# Editing a nanobody against a Deinococcus TY-Chap protein

The surface this nanobody covers is a stretch of β-strands and their connecting loops, with an acidic patch, a partly hydrophobic middle and an asparagine-rich turn. It belongs to a TY-Chap central domain-containing protein from Deinococcus, and the sequence shown may be just one domain of it.

Target: MTQPSSPLVEKYAAILTEEGYTATVDSEGDLYFRVEGGHYFLRVNEDDTLSFILLYPNFYGIKSDADRRRALEVASEVNTRVKLVKVFVANNDTQASVEVLLANESDFRTVFARALGQLRAGVTRFREIVRERAEWPHNVLKA

Starting nanobody: EVQLVESGGGVVQPGGSLRLSCVASRIFSNMVVMAWYRQTPGNQRDWLATIFLDGFTKYADSVKGRFTVSRDNAKNTVYLQMNSLRPEDTALYYCRDKIYGYWGQGTLVTVSS

Modelled complex:
Amino acid sequence: MTQPSSPLVEKYAAILTEEGYTATVDSEGDLYFRVEGGHYFLRVNEDDTLSFILLYPNFYGIKSDADRRRALEVASEVNTRVKLVKVFVANNDTQASVEVLLANESDFRTVFARALGQLRAGVTRFREIVRERAEWPHNVLKA
Amino acid sequence: EVQLVESGGGVVQPGGSLRLSCVASRIFSNMVVMAWYRQTPGNQRDWLATIFLDGFTKYADSVKGRFTVSRDNAKNTVYLQMNSLRPEDTALYYCRDKIYGYWGQGTLVTVSS
Repeated sequence: MTQPSSPLVEKYAAILTEEGYTATVDSEGDLYFRVEGGHYFLRVNEDDTLSFILLYPNFYGIKSDADRRRALEVASEVNTRVKLVKVFVANNDTQASVEVLLANESDFRTVFARALGQLRAGVTRFREIVRERAEWPHNVLKA
Repeated sequence: EVQLVESGGGVVQPGGSLRLSCVASRIFSNMVVMAWYRQTPGNQRDWLATIFLDGFTKYADSVKGRFTVSRDNAKNTVYLQMNSLRPEDTALYYCRDKIYGYWGQGTLVTVSS
């Protein structure tokens, strides 16, 4: 039997659709959306309706200890420089999240795009740094 | 090439308890979003519970208060603790990685007097 979605999840899904995102609420009540090939979750805690979390899981693969060390170092650098976003490694997954507190539920529409922008800026910066370091292996003596 | 393996099913009396395990292969799953389902013959799989990597959980109304999902990242394992079991809980129980869409093979739970 399909679990009914919460009213707030449905409200936010409608707002995302109105704003031009491809938004889906699945049969388990999880809200997803896609932007430029990225697959994101929007999580709402019904016990705390004055907040939401954007989550972008598994955006960088960890196959080795070297990958893990790199991801941890780059995540720390990004978190120092990019507002709002948290980039982190847990259970061999590299994730980015933005956790937002709201004064009113009606503020979601006005803050969502900026919050997503900061999350995506963090992911972009992470990828840039990783690419720059991969391009330097032949010049390790200059690093 | 086995991605997810459920275990812990068995036969139990009404009011009893069981703990199911779902071991995920680290090659295929980091357990970012994991969920439990159950299925009876001739029916669709019913969602029961979801657990996120940070420990956030959600439950279907039918099992809220009786079932608890948890995780042990060191063992790459998700658990379903089932208490106060009823005959209508008799089903094949599956875990699923919701990021990649993997399903386990299922483990059978039978609640009978």

Residues are numbered sequentially along each chain, not by an antibody scheme. All structures and outcomes here come from comparing computed models of the complex, and none is measured. Each step edits the template, meaning the best design so far.

## The edges of the CDR2 and CDR1 footprint

Step 1, D54E, is strongly disfavored by the calculation. In the starting design, CDR2's Asp54 forms a salt bridge with target Arg43. Glutamate keeps the charge but adds a methylene, and the variant has no reliable placement on the target. The pairing probably depends on reach as well as charge.

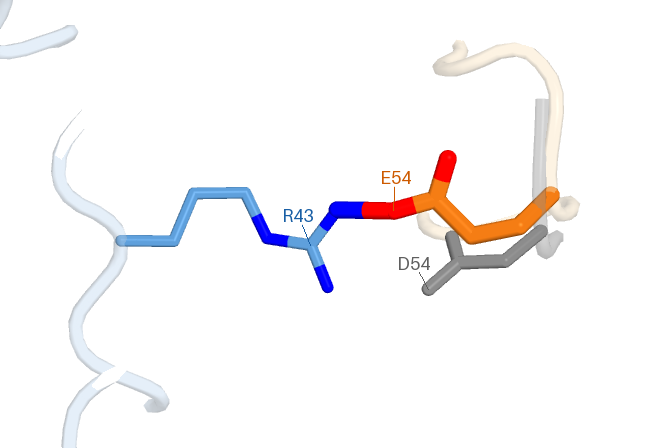
D54E beside target Arg43, with the old side chain in gray, the new one in orange and the target in blue. Each close-up shows one of several predicted models, with close polar atoms joined by dashes; the description keeps to bonds found in a majority of the models.

Step 2 makes R26K in CDR1, which the calculation disfavors. Arg26 hydrogen-bonds to target Asn91, whereas the lysine variant gives no trustworthy arrangement. Lysine is also positive but lacks the broad guanidinium group, so the shape of the donor may matter.

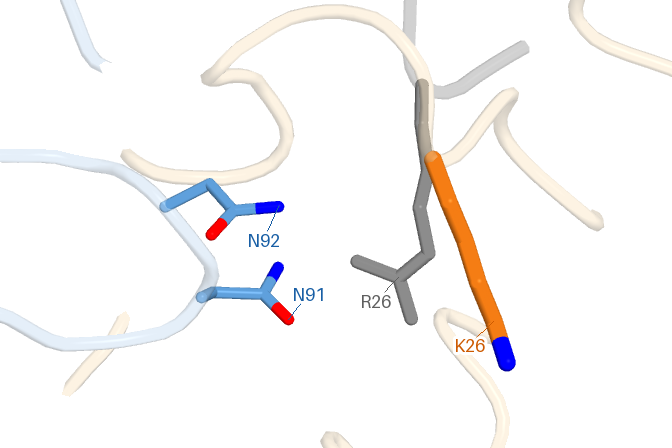
R26K near target Asn91 and Asn92.

N30S, in step 3, leaves the prediction about level. CDR1's Asn30 lies against target Asn91, Asn92 and Asp93, hydrogen-bonding to Asn91 through its own backbone and also to the backbone of Asn92. Serine keeps the backbone bond to Asn91 and the packing on Asp93. Binder Arg26 and Asn76 lose their bonds to Asn91, while binder Phe28 settles against Asn92, perhaps compensating. The template keeps Asn30.

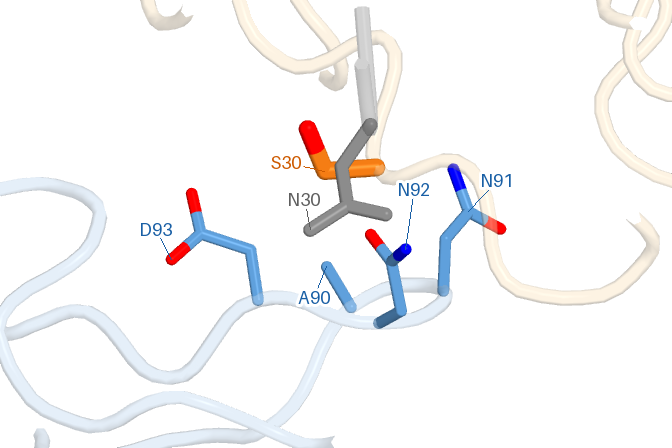
N30S at the target turn from Ala90 to Asp93.

## The middle of the sheet and its flanks

In step 4, F52G is heavily disfavored. CDR2's Phe52 rests on target Phe41, Arg43 and Leu55, and with glycine the complex cannot be modelled with confidence. Removing the ring likely uncovers this patch and loosens the loop.

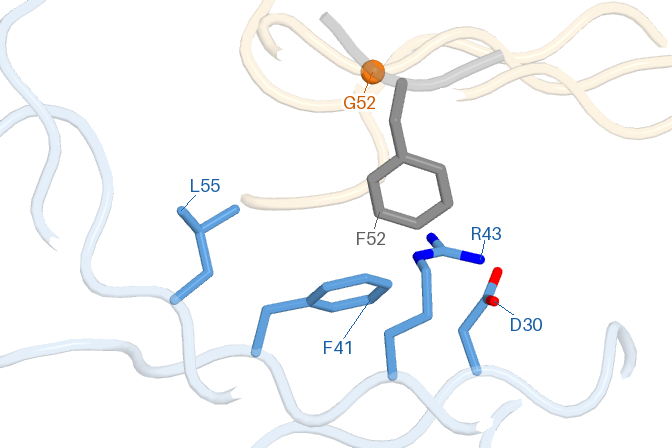
F52G over target Phe41, Arg43 and Leu55.

Step 5 tries N30Y, and the calculation disfavors it. No dependable binding mode replaces the contacts of Asn30 with the target's turn. Since serine is tolerated here, the bulky ring may be hard to accommodate.

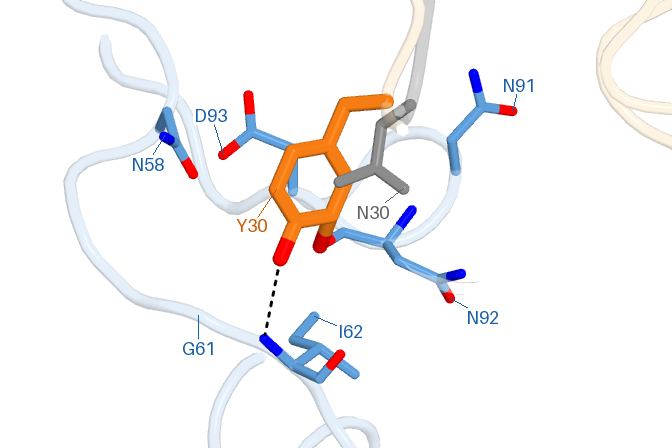
N30Y among target Asn58, Asn91, Asn92 and Asp93.

The calculation favors F56Y, the edit of step 6. Like the phenylalanine before it, CDR2's Tyr56 packs on target Arg43 and Asn45, but it also hydrogen-bonds to the backbone of Glu46. The added hydroxyl is the likely reason, supplying a polar contact without giving up the ring. Elsewhere, the backbone of binder Arg26 gains a bond to target Asn92, while binder Val32 and Asn73 ease off Pro57 and Asn91, respectively. This variant becomes the template.

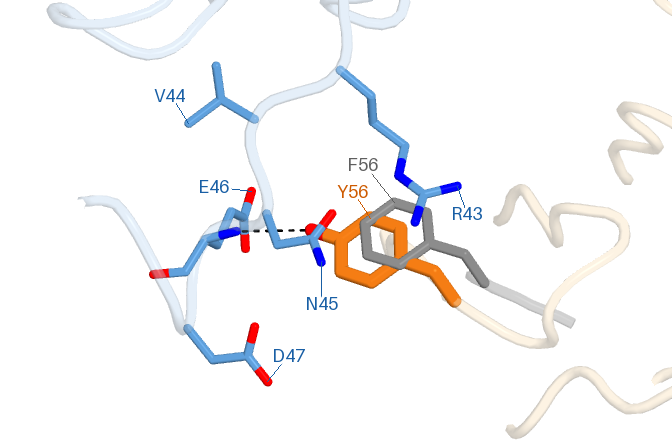
F56Y alongside target Arg43, Asn45 and Glu46.

Step 7 combines N30H + L53I + Y56P and is strongly disfavored. In the template, Asn30 holds target Asn91, CDR2's Leu53 only grazes Phe88, Ala90 and Gln95, and Tyr56 makes the contacts just described. The variant's position on the target is uncertain. Proline removes the ring and hydroxyl and constrains the backbone, making it a plausible cause, but the edits cannot be separated.

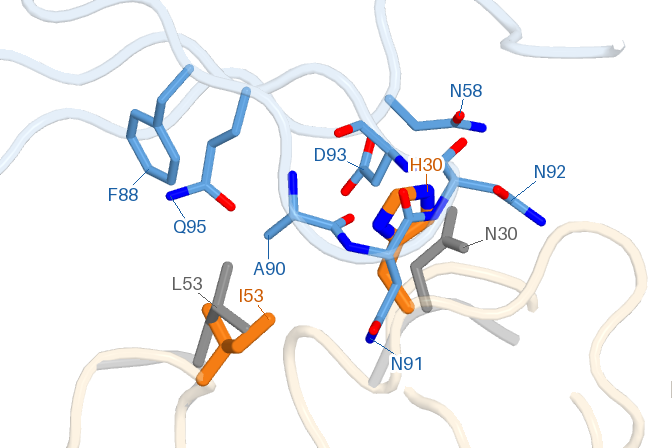
N30H + L53I near target Phe88, Asn91 and Asp93, with the variant laid onto the template's pose.

## The periphery and the acidic patch

Y59F makes no real difference to the calculation in step 8. This residue at the end of CDR2 only brushes target Gln3, with or without its hydroxyl, so there seems little to gain or lose. Tyr59 stays.

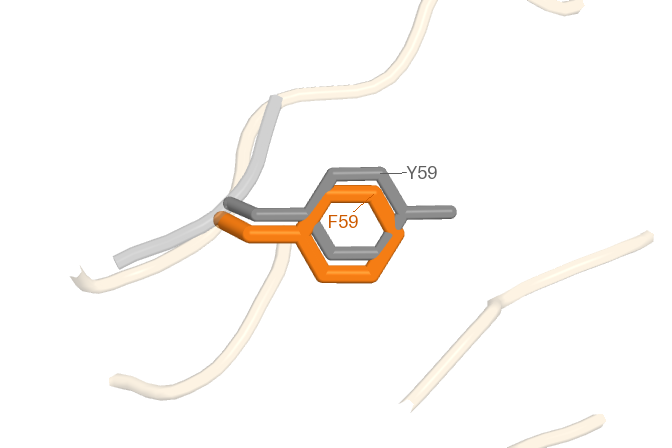
Y59F, with no target residue close enough to be drawn.

Step 9, K98R, is sharply disfavored. CDR3's Lys98 forms salt bridges with target Asp26, Glu28 and Asp30, while the arginine variant finds no convincing fit. A compact ammonium group can sit among converging carboxylates, and the larger, flat guanidinium may not suit that geometry despite its matching charge.

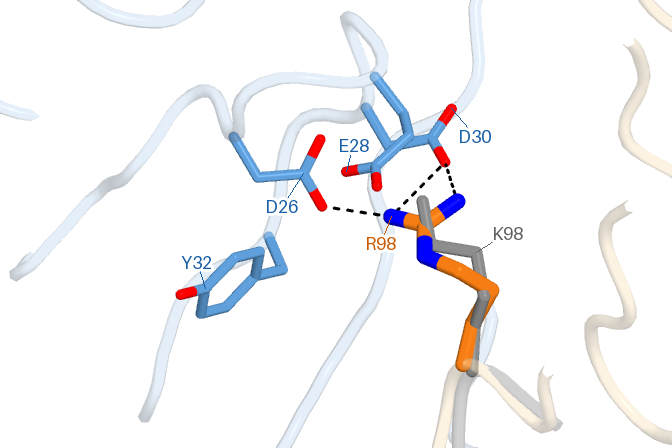
K98R at target Asp26, Glu28 and Asp30.

## Around target Phe41 and the asparagine turn

Step 10 brings V33I + F52W + Y100N, a combination the calculation favors. In CDR1, Ile33 packs on target Phe41 as valine did. Phe52 in this template packs only on Arg43, whereas Trp52 spans Phe41, Arg43 and Leu55. In CDR3, Tyr100 lies against target Asn58, which Asn100 scarcely reaches.

Binder Asn30 also gains a hydrogen bond to Asp93, and binder Leu53 and Asn73 pack on Asn91. In exchange, the binder loses the bonds from Arg26 to Asn92 and from Asn76 to Asn91, along with the packing of Ile99 on Pro57. Broader coverage by the indole is an attractive explanation, though no variant isolates it. All three edits enter the template.

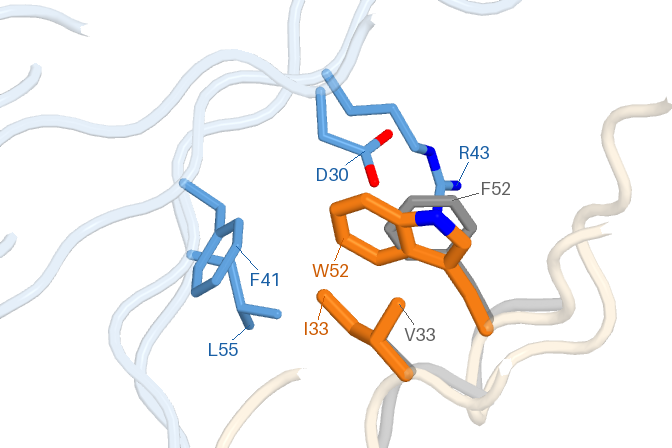
F52W + V33I over target Phe41, Arg43 and Leu55.

R26M + N30K + Y56E, in step 11, is strongly disfavored. Arg26 has no persistent contact in this template, but Asn30 bonds to target Asn91 and Asp93, and Tyr56 still engages Arg43, Asn45 and Glu46. The variant cannot be placed reliably. Lysine near Asp93 and glutamate near Arg43 look complementary in charge, yet may be poor substitutes for a compact amide and a ring. No single edit can be blamed.

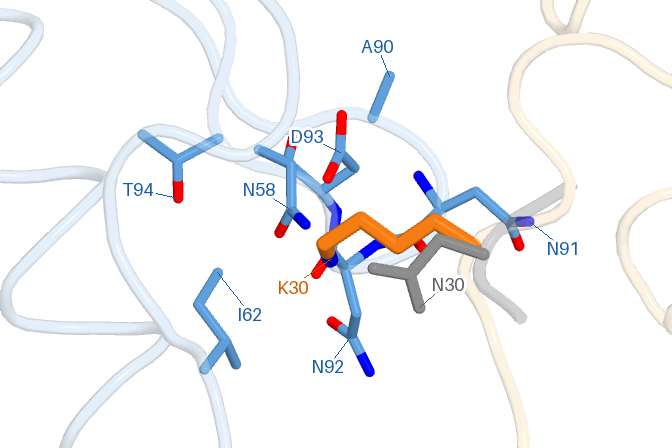
N30K near target Asn91, Asn92 and Asp93, with the variant laid onto the template's pose.

Step 12, L53Q, comes out roughly neutral. Leu53 packs on target Ala90 and Asn91, while glutamine instead lies against Gln95 and hydrogen-bonds to it. CDR1 shifts too: the backbone of Ile27 bonds to target Asn92, Phe28 meets target Ile62 and Lys63, and Asn30 loses its backbone bond to Asn91. These exchanges appear to balance, and Leu53 remains.

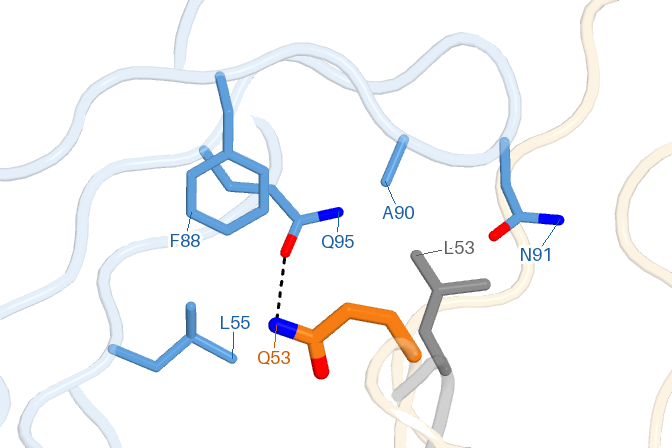
L53Q among target Ala90, Asn91 and Gln95.

In step 13, I99V is favored by the calculation. CDR3's Ile99 packs on target Phe41, and the smaller valine touches both Phe41 and Pro57. Framework Asn76 also regains its hydrogen bond to Asn91. Trimming a carbon may let the loop sit more closely on the sheet. Val99 joins the template.

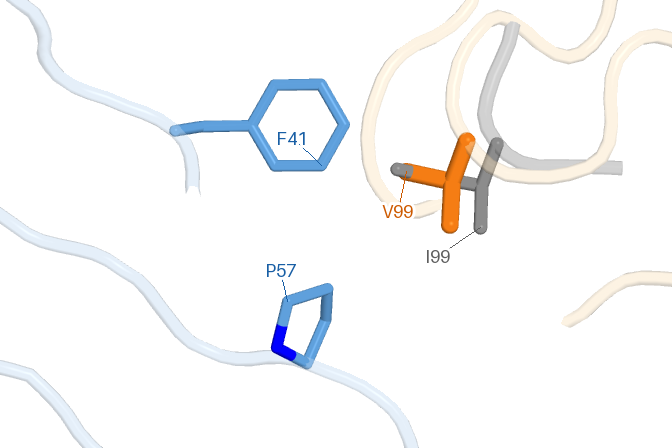
I99V against target Phe41 and Pro57.

Step 14 applies I33L + W52T + Y59W, which the calculation heavily disfavors. Ile33 and Trp52 both cover target Phe41, with Trp52 extending to Arg43 and Leu55, while Tyr59 makes no lasting contact. No credible complex emerges for the variant. Losing the aromatic ring at position 52 echoes F52G, although the other edits may contribute.

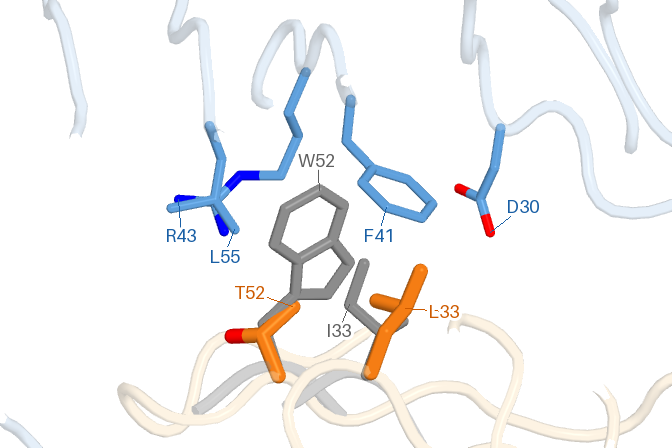
W52T + I33L near target Phe41, Arg43 and Leu55, with the variant laid onto the template's pose.

For N30S + V32A + L53F, step 15, the calculation shows little change. Ser30 keeps the hydrogen bond to target Asp93 and packs on Asn58, but gives up the bonds to Asn91 and Asn92. CDR1's Val32 packs on target Pro57 and Asp93, and alanine retains only Pro57. Phe53 trades Ala90 and Asn91 for the hydrophobic target residues Ile53, Leu55 and Phe88. Target Asn91 loses binder Arg26 but picks up Met31, Arg71 and the backbone of Asn73. Gains and losses seem to cancel, and the template stands.

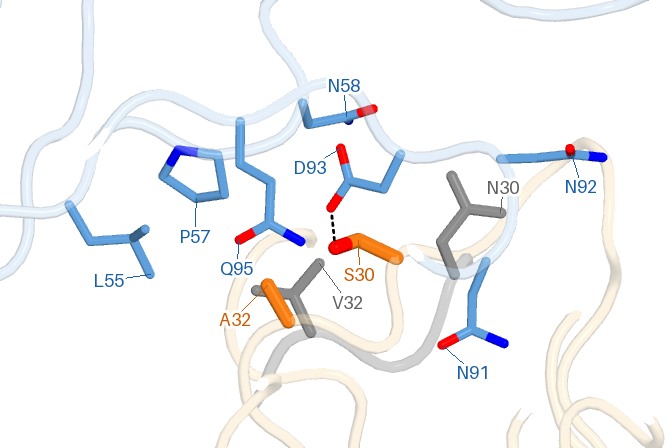
N30S + V32A near target Pro57, Asn58 and Asp93.

Step 16 takes V32A alone, and it is disfavored. Where valine packs on target Pro57 and Asp93, alanine only skims Leu55, Pro57 and Gln95. Binder Asn100 gains a hydrogen bond to target Asn58, but Trp52 leaves Phe41, and Arg26 and Asn30 lose their bonds to Asn91 and Asn92, respectively. Valine probably fills a space that helps seat its neighbors, and the accompanying edits in step 15 may have offset its loss.

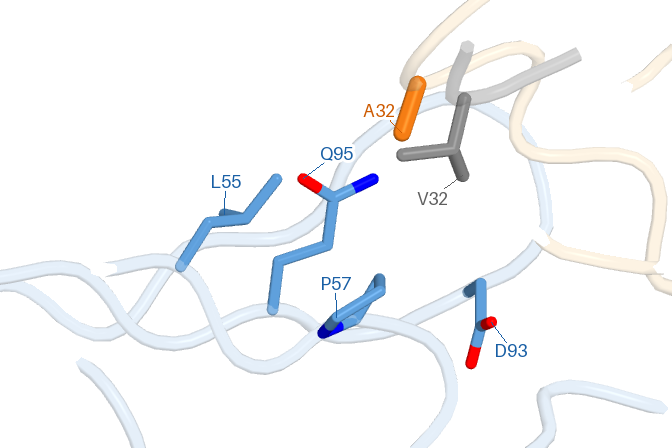
V32A beside target Leu55, Pro57, Asp93 and Gln95.

## The whole interface

The best design is the template from step 13, carrying V33I + F52W + F56Y + I99V + Y100N. The calculation strongly favors it over the start and models its interface with confidence.

Final nanobody: EVQLVESGGGVVQPGGSLRLSCVASRIFSNMVIMAWYRQTPGNQRDWLATIWLDGYTKYADSVKGRFTVSRDNAKNTVYLQMNSLRPEDTALYYCRDKVNGYWGQGTLVTVSS

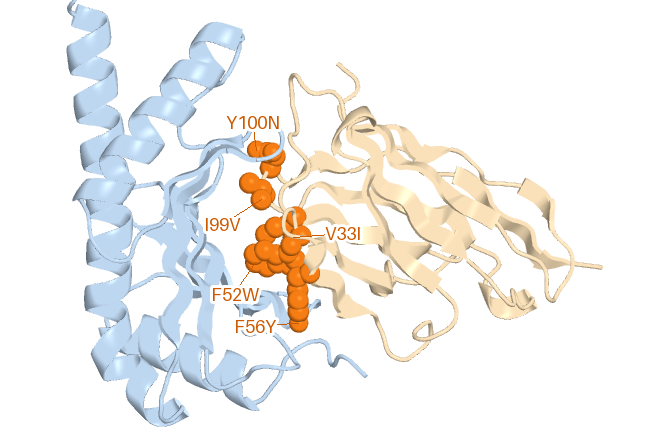
The final complex, with the target in pale blue, the binder in pale orange and the side chains that differ from the start as orange spheres.

The predictions favor a binder that covers the target's Phe41, Leu55 and Pro57 with well-fitted nonpolar side chains: an aromatic at binder position 52, tryptophan in the best design, supported by Val32, Ile33 and Val99. Beside these, target Arg43 is best served by the short acid Asp54 and by Tyr56, which also reaches the backbone of Glu46.

At the target's acidic patch, the models prefer binder Lys98, with Lys58 and framework Tyr37 and Trp47 completing the contacts. At the turn from Asn91 to Asp93, they favor a small polar residue at binder position 30, and arginine over lysine at 26. Binder position 53 appears more tolerant, and Tyr59 can spare its hydroxyl.

The predictions argue against removing the ring at 52, adding a bulky one at 30 or shrinking Val32 on its own. They also argue against treating like charges as interchangeable, since D54E, R26K and K98R all preserve charge and are all disfavored.